Client: The target is serine O-acetyltransferase from Bacteroidota: MDITSVLYVSMTKKESHIYKGNFKGLLFISCYRVAHNVSSSKIKRILFCPIWILYRLVFNWILGIDVSEHTQIGKNCVVWHGVGLIIHPQAIIGDNCILRHNTTIGNTTSGGGAPIIYDGVDIGANCVVIGEIVIGKNVTIGAGSVVTKNIPDNAIVIGNPARILKYKE

The starting minibinder is: GPTLEDLKEAIASFLQYMKDEGFSEETIEEHAERYRKKYGFEVEIPKEIAKGIPPSPRYVNKLAKELEEQKKKKQ

Computed backbone of the complex, before any changes:
């Protein structure tokens, strides 16, 4: 079967490099990319259902990395540790983002949208990012923050509720 | 009920809000493109905000949902 070749295709040279010293994160993102790819069309999702089912069992249920295969995660994103990371299926994560353990990116209301997180956002551990909100490019969210409002580009935010500490360059 | 024009005004209101709040032009353009792909019409970044329109993605999504349901009932 082609599971090994699909894993190799989803592991770009860039992504493996940025995960140096972070094998657990690399394994997670690679498997997510495979599950996401086979879920890109109805035909592929039906034909390859064992793949995304296994992904859900291993990562969502057993390892506690609750990231839907439907969630859009951009290129060159890094996940550290991963345990307790929960990302809503409708969330959109841009390129070059950093995500860490015990962090929720989601929605508090049924039927609502989820956060849109633009490129280069660095999210600390133990964060809550919720609501139909937009997180601008290059934002840093300090560990332990609760973000419920839109955050403009280049902001550094911290706290519960999160507040802009300062702007980068 | 809401009209397509109401949806366009809500989108314009939020894009102007992004500009006022300090989002970069690049991010605003990407967000406008996201709306264009989602709803299938041209989205322009306005110079003036229509008064009385809440500048929020939640309001945009609400109008889009109501407009879609309105179309289904007329079918």

Consultant: All structures and effects on binding here are a model's predictions, not measurements.

Client: Give a verdict on the binder mutations R58K/K65Y: tighter, looser, or the same binding?

Consultant: The same, as predicted. In the binder's third helix, Lys58 still rests against target Glu132 but lacks the arginine's salt bridge. Lys65 only grazed target Gly111, and Tyr65 makes no lasting contact. The starting design remains the parent.

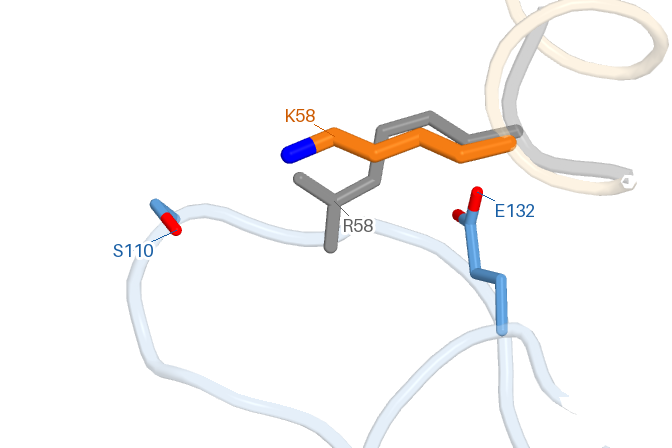
R58K near target Ser110 and Glu132, with the old side chain gray, the new one orange and target residues blue. These views use one predicted model apiece and draw its polar contacts as dashes; the text goes by what most predictions agree on, which may be fewer bonds.

Client: Does binding get worse or better with P57M?

Consultant: Better, the model predicts. Pro57, in the third helix, reached only target Glu132. Methionine also covers Ile116, Ile133 and Val134, so its long, nonpolar side chain probably suits this hydrophobic patch. Binder Tyr17 gains a hydrogen bond to target Asn150 too. This becomes the parent.

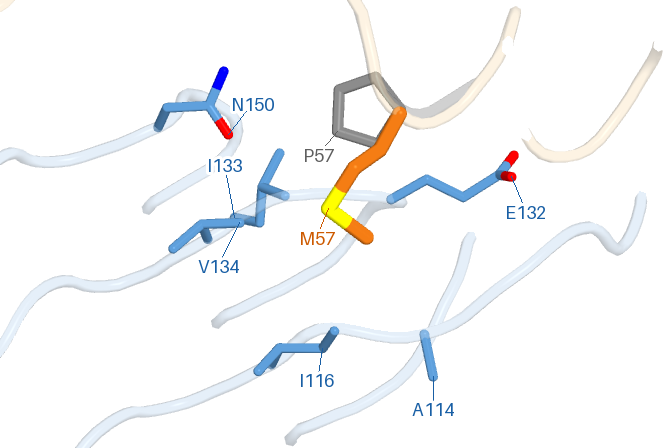
P57M with target Ile116, Glu132, Ile133 and Val134.

Client: Does M57K cost us anything?

Consultant: Yes, predicted binding drops. Lysine hydrogen-bonds to the backbone of target Ala114 and keeps Ile116 and Glu132, but gives up Ile133 and Val134. A charged tip seems a poor trade for that hydrophobic contact.

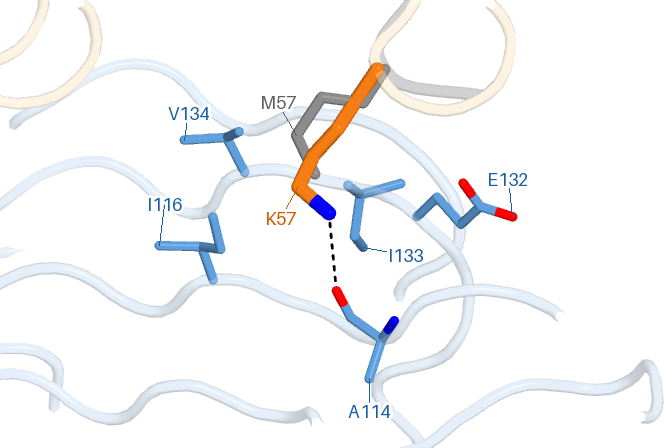
M57K with target Ala114, Ile116, Glu132, Ile133 and Val134.

Client: Your verdict on H31V/M57P?

Consultant: Far looser in the model, with no reliable placement on the target. His31, in the second helix, lay against target Tyr118 and hydrogen-bonded to it, which valine's side chain cannot do. The starting design docked with Pro57, so I suspect Val31 most.

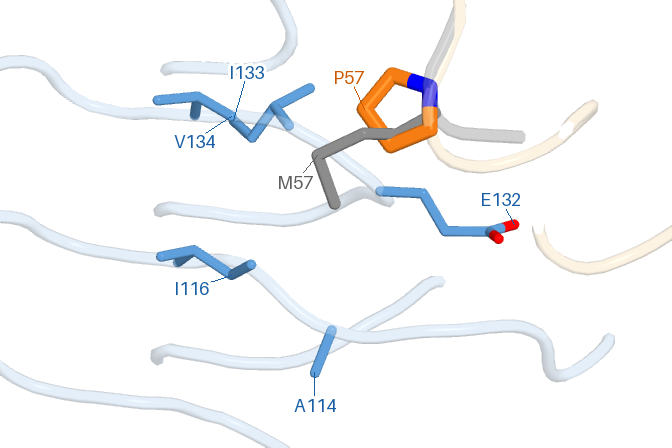
M57P overlaid on the parent's pose, near target Ile116, Glu132 and Val134.

Client: Is F14M/R34L worse or better?

Consultant: Much worse, by prediction, and the docking becomes uncertain. Phe14, in the first helix, sat against target Val134 and Asn150. Arg34, in the second, lay along Ile92, Ile116 and Tyr118, hydrogen-bonding to the tyrosine. Losing the ring, the arginine's polar reach, or both could be responsible.

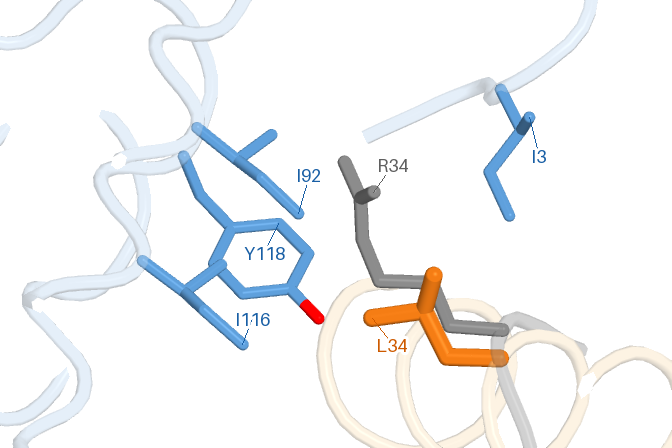
R34L with target Ile92, Ile116 and Tyr118.

Client: Is there a cost to T27E?

Consultant: Yes, a large predicted loss, leaving no trustworthy pose. Thr27, in the second helix, nestled against target Tyr118 and Asp153 and hydrogen-bonded to the aspartate. Glutamate is longer and negative, so it plausibly crowds the site and repels Asp153.

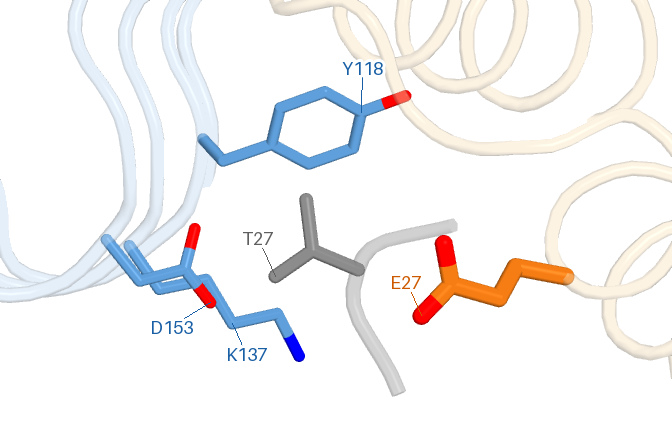
T27E overlaid on the parent's pose, near target Tyr118, Lys137 and Asp153.

Client: R58K alone: tighter, looser, or the same?

Consultant: About the same, as modelled. In this parent Arg58 leans on target Glu132 without a salt bridge, and lysine does likewise. Either long, positive side chain seems adequate. We keep Arg58.

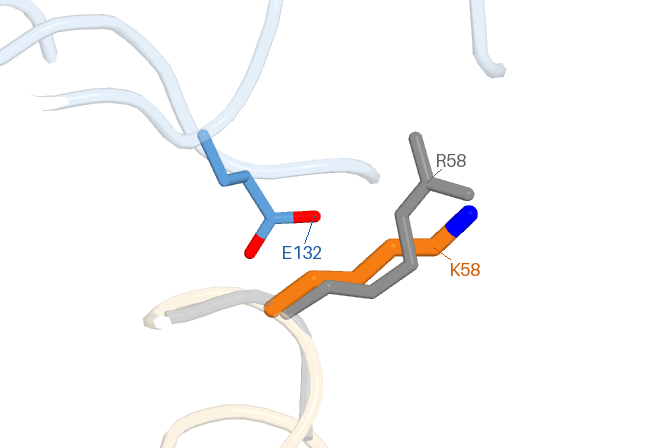
R58K beside target Glu132.

Client: Which way does binding go with M18L/R58L/N61D?

Consultant: Down, most likely. Binder Asn61 hydrogen-bonded to target Glu132, whereas aspartate sets a like charge beside it, and Leu58 only brushes it. Leu18 loses methionine's faint touch on Val134, while binder Phe14 and Tyr17 let go of Asn150. Repulsion is a plausible cause, but this round cannot separate the mutations.

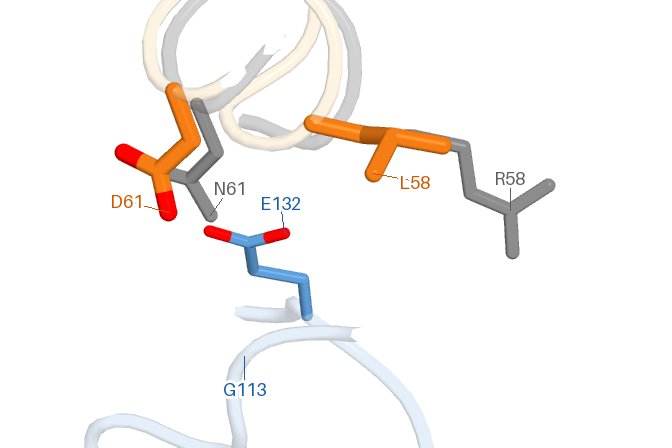
N61D and R58L near target Gly113 and Glu132.

Client: Do we pay for P54Q/M57L?

Consultant: No, predicted binding improves. Leu57 keeps target Ile116, Glu132 and Ile133 but drops Val134. Loop position 54 has no stable contact as either residue. Binder Phe14 also loses Asn150 and Arg34 loses Ile116, so the contacts don't explain the gain. Both mutations enter the parent.

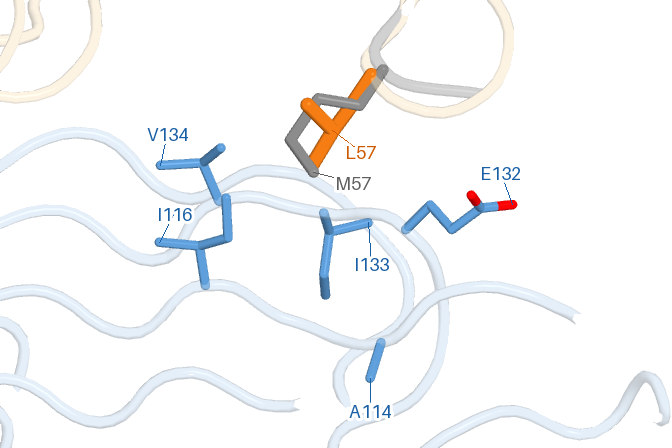
M57L with target Ile116, Glu132, Ile133 and Val134.

Client: What is the verdict on G22M/H31V?

Consultant: Far looser, the prediction says, with no dependable pose. Gly22, in the loop after the first helix, skimmed target Pro152 and Asp153, and methionine may crowd or reshape that turn. Valine again removes the side chain that hydrogen-bonds to Tyr118. Either could be to blame.

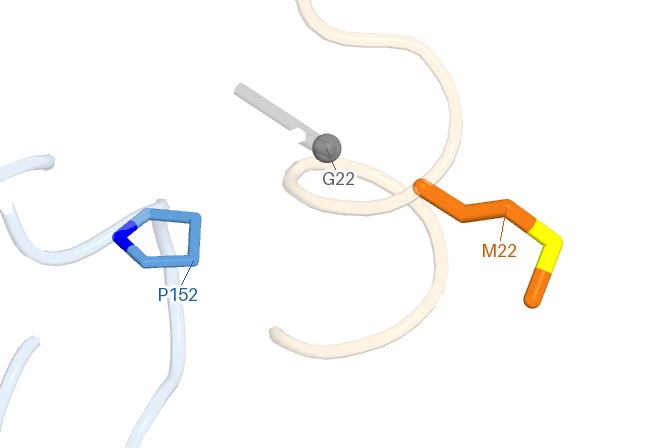
G22M overlaid on the parent's pose, beside target Pro152.

Client: Worse or better with H31Q/P46G/Q70E?

Consultant: Worse, the model suggests. Gln31 hydrogen-bonds to target Tyr118 but lacks histidine's packing against it, hinting that the ring matters. Binder positions 46 and 70 stay off the target, though they could act through the fold. Binder Phe23 picks up Asn150, but the parent stands.

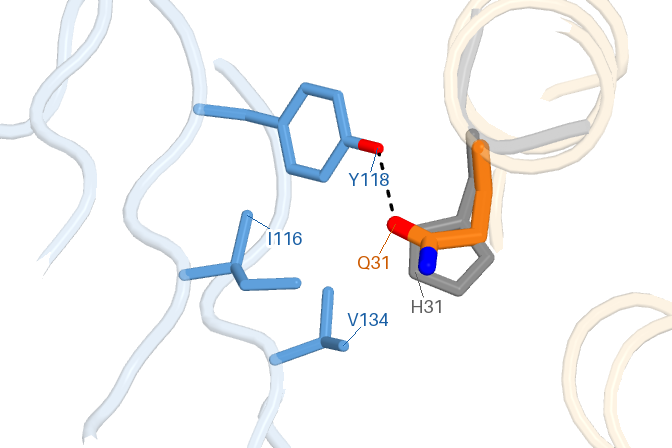
H31Q with target Ile116, Tyr118 and Val134.

Client: Does H31Q/I53P/L57F cost us binding?

Consultant: Yes, a great deal in the model. Gln31 again hydrogen-bonds to target Tyr118 without packing on it. Phe57 adds Val134, binder Arg34 regains Ile116, and loop position 53 stays clear of the target. The contacts don't account for so large a drop, though proline might strain the loop or phenylalanine prove too bulky.

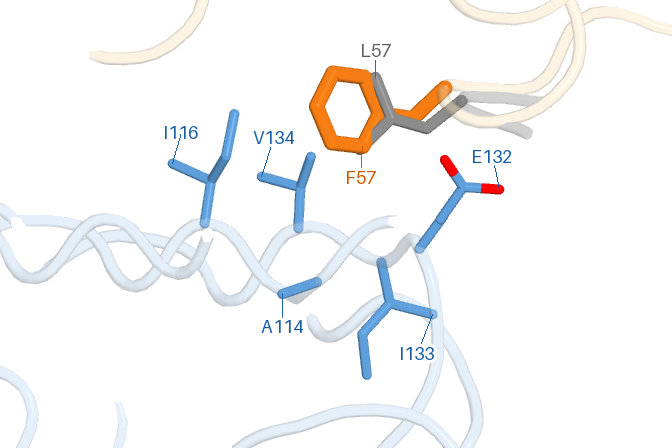
L57F with target Ile116, Glu132, Ile133 and Val134.

Client: And N61I: tighter, looser, or the same?

Consultant: Looser, as computed. Isoleucine touches target Glu132 but cannot replace asparagine's hydrogen bond, and binder Phe23 reaching Asn150 doesn't compensate. Together with the Asp61 variant, this suggests the third helix needs a hydrogen-bond donor here.

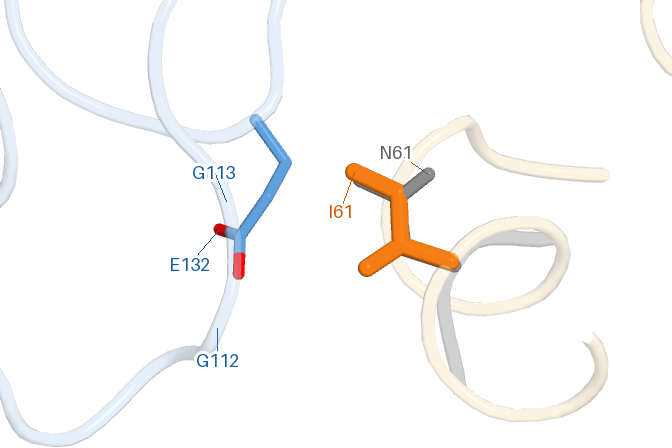
N61I near target Gly112, Gly113 and Glu132.

Client: Does H31V/L57M make binding worse or better?

Consultant: Much worse, most likely. Val31 touches target Tyr118 but forms no hydrogen bond. Met57 holds the same three target residues as leucine, and binder Phe23 gains Asn150. Methionine served well earlier, so valine is the likelier cause.

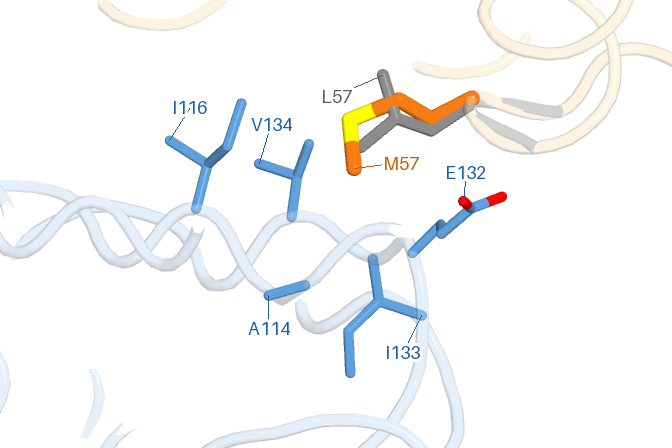
L57M with target Ile116, Glu132, Ile133 and Val134.

Client: Do we lose anything with G22M/S24H/K65A?

Consultant: Yes, predicted binding falls sharply and the placement turns unreliable. Binder Ser24 hydrogen-bonded to target Asp153, with backbone participating, and Gly22 lay close by. Two bulkier residues may disrupt that loop. Lys65 had no lasting contact, though none of the mutations is isolated.

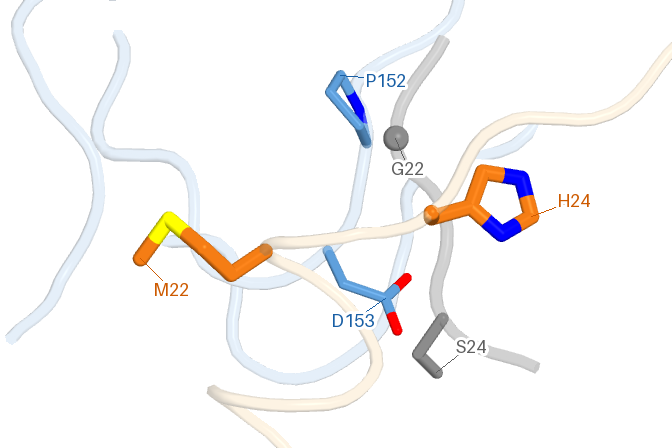
G22M and S24H overlaid on the parent's pose, near target Pro152 and Asp153.

Client: Your verdict on Q16R/P46A/L57M?

Consultant: Tighter, by prediction. Met57 adds target Val134 to leucine's contacts. Binder Phe23 gains Asn150, Arg34 regains Ile116, and His31 adds a backbone hydrogen bond with Tyr118. Positions 16 and 46 stay off the target but may help the fold, so methionine cannot take sole credit. All three carry forward.

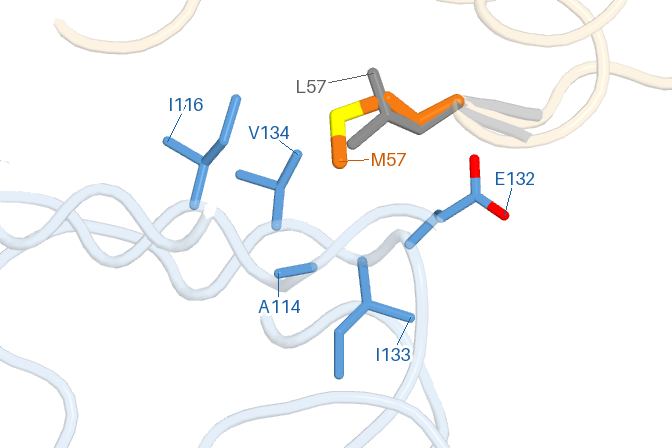
L57M among target Ala114, Ile116, Glu132, Ile133 and Val134.

Client: Which design is best overall?

Consultant: That one, which carries Q16R/P46A/P54Q/P57M relative to the start and is predicted to bind far better, with a confidently modelled interface: GPTLEDLKEAIASFLRYMKDEGFSEETIEEHAERYRKKYGFEVEIAKEIAKGIQPSMRYVNKLAKELEEQKKKKQ

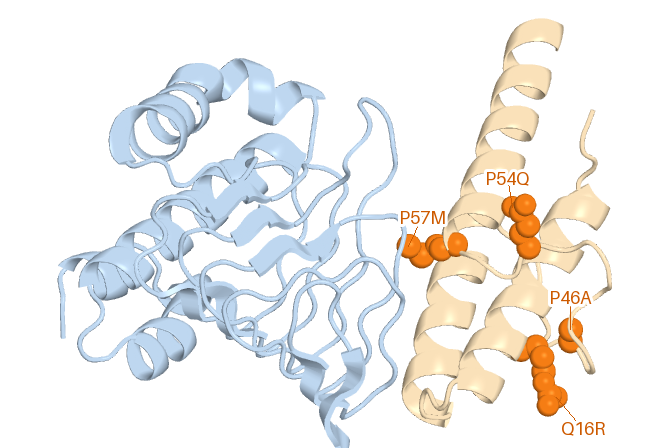
The final complex, with the target pale blue, the binder pale orange and side chains that differ from the start as orange spheres.

Client: What does this target want from a binder?

Consultant: The predictions favor methionine or leucine at binder position 57, over the target's hydrophobic patch around Ile116 and Ile133. They favor His31, which both packs and hydrogen-bonds with Tyr118, small hydroxyl residues at 24 and 27 for Asp153, and a donor such as Asn61 for Glu132. Position 58 accepts arginine or lysine.

The best design also sets binder Phe14, Tyr17 and Phe23 against the target's Val134 and Asn150 region, Arg34 along Ile92 and Ile116, and Glu26 and Glu30 in salt bridges with Lys137, though none was mutated alone.

The predictions argue against glutamate at 27, lysine at 57 and isoleucine at 61. On evidence from combined mutations, they also disfavor valine or glutamine at 31, aspartate at 61, and bulk at 22 and 24.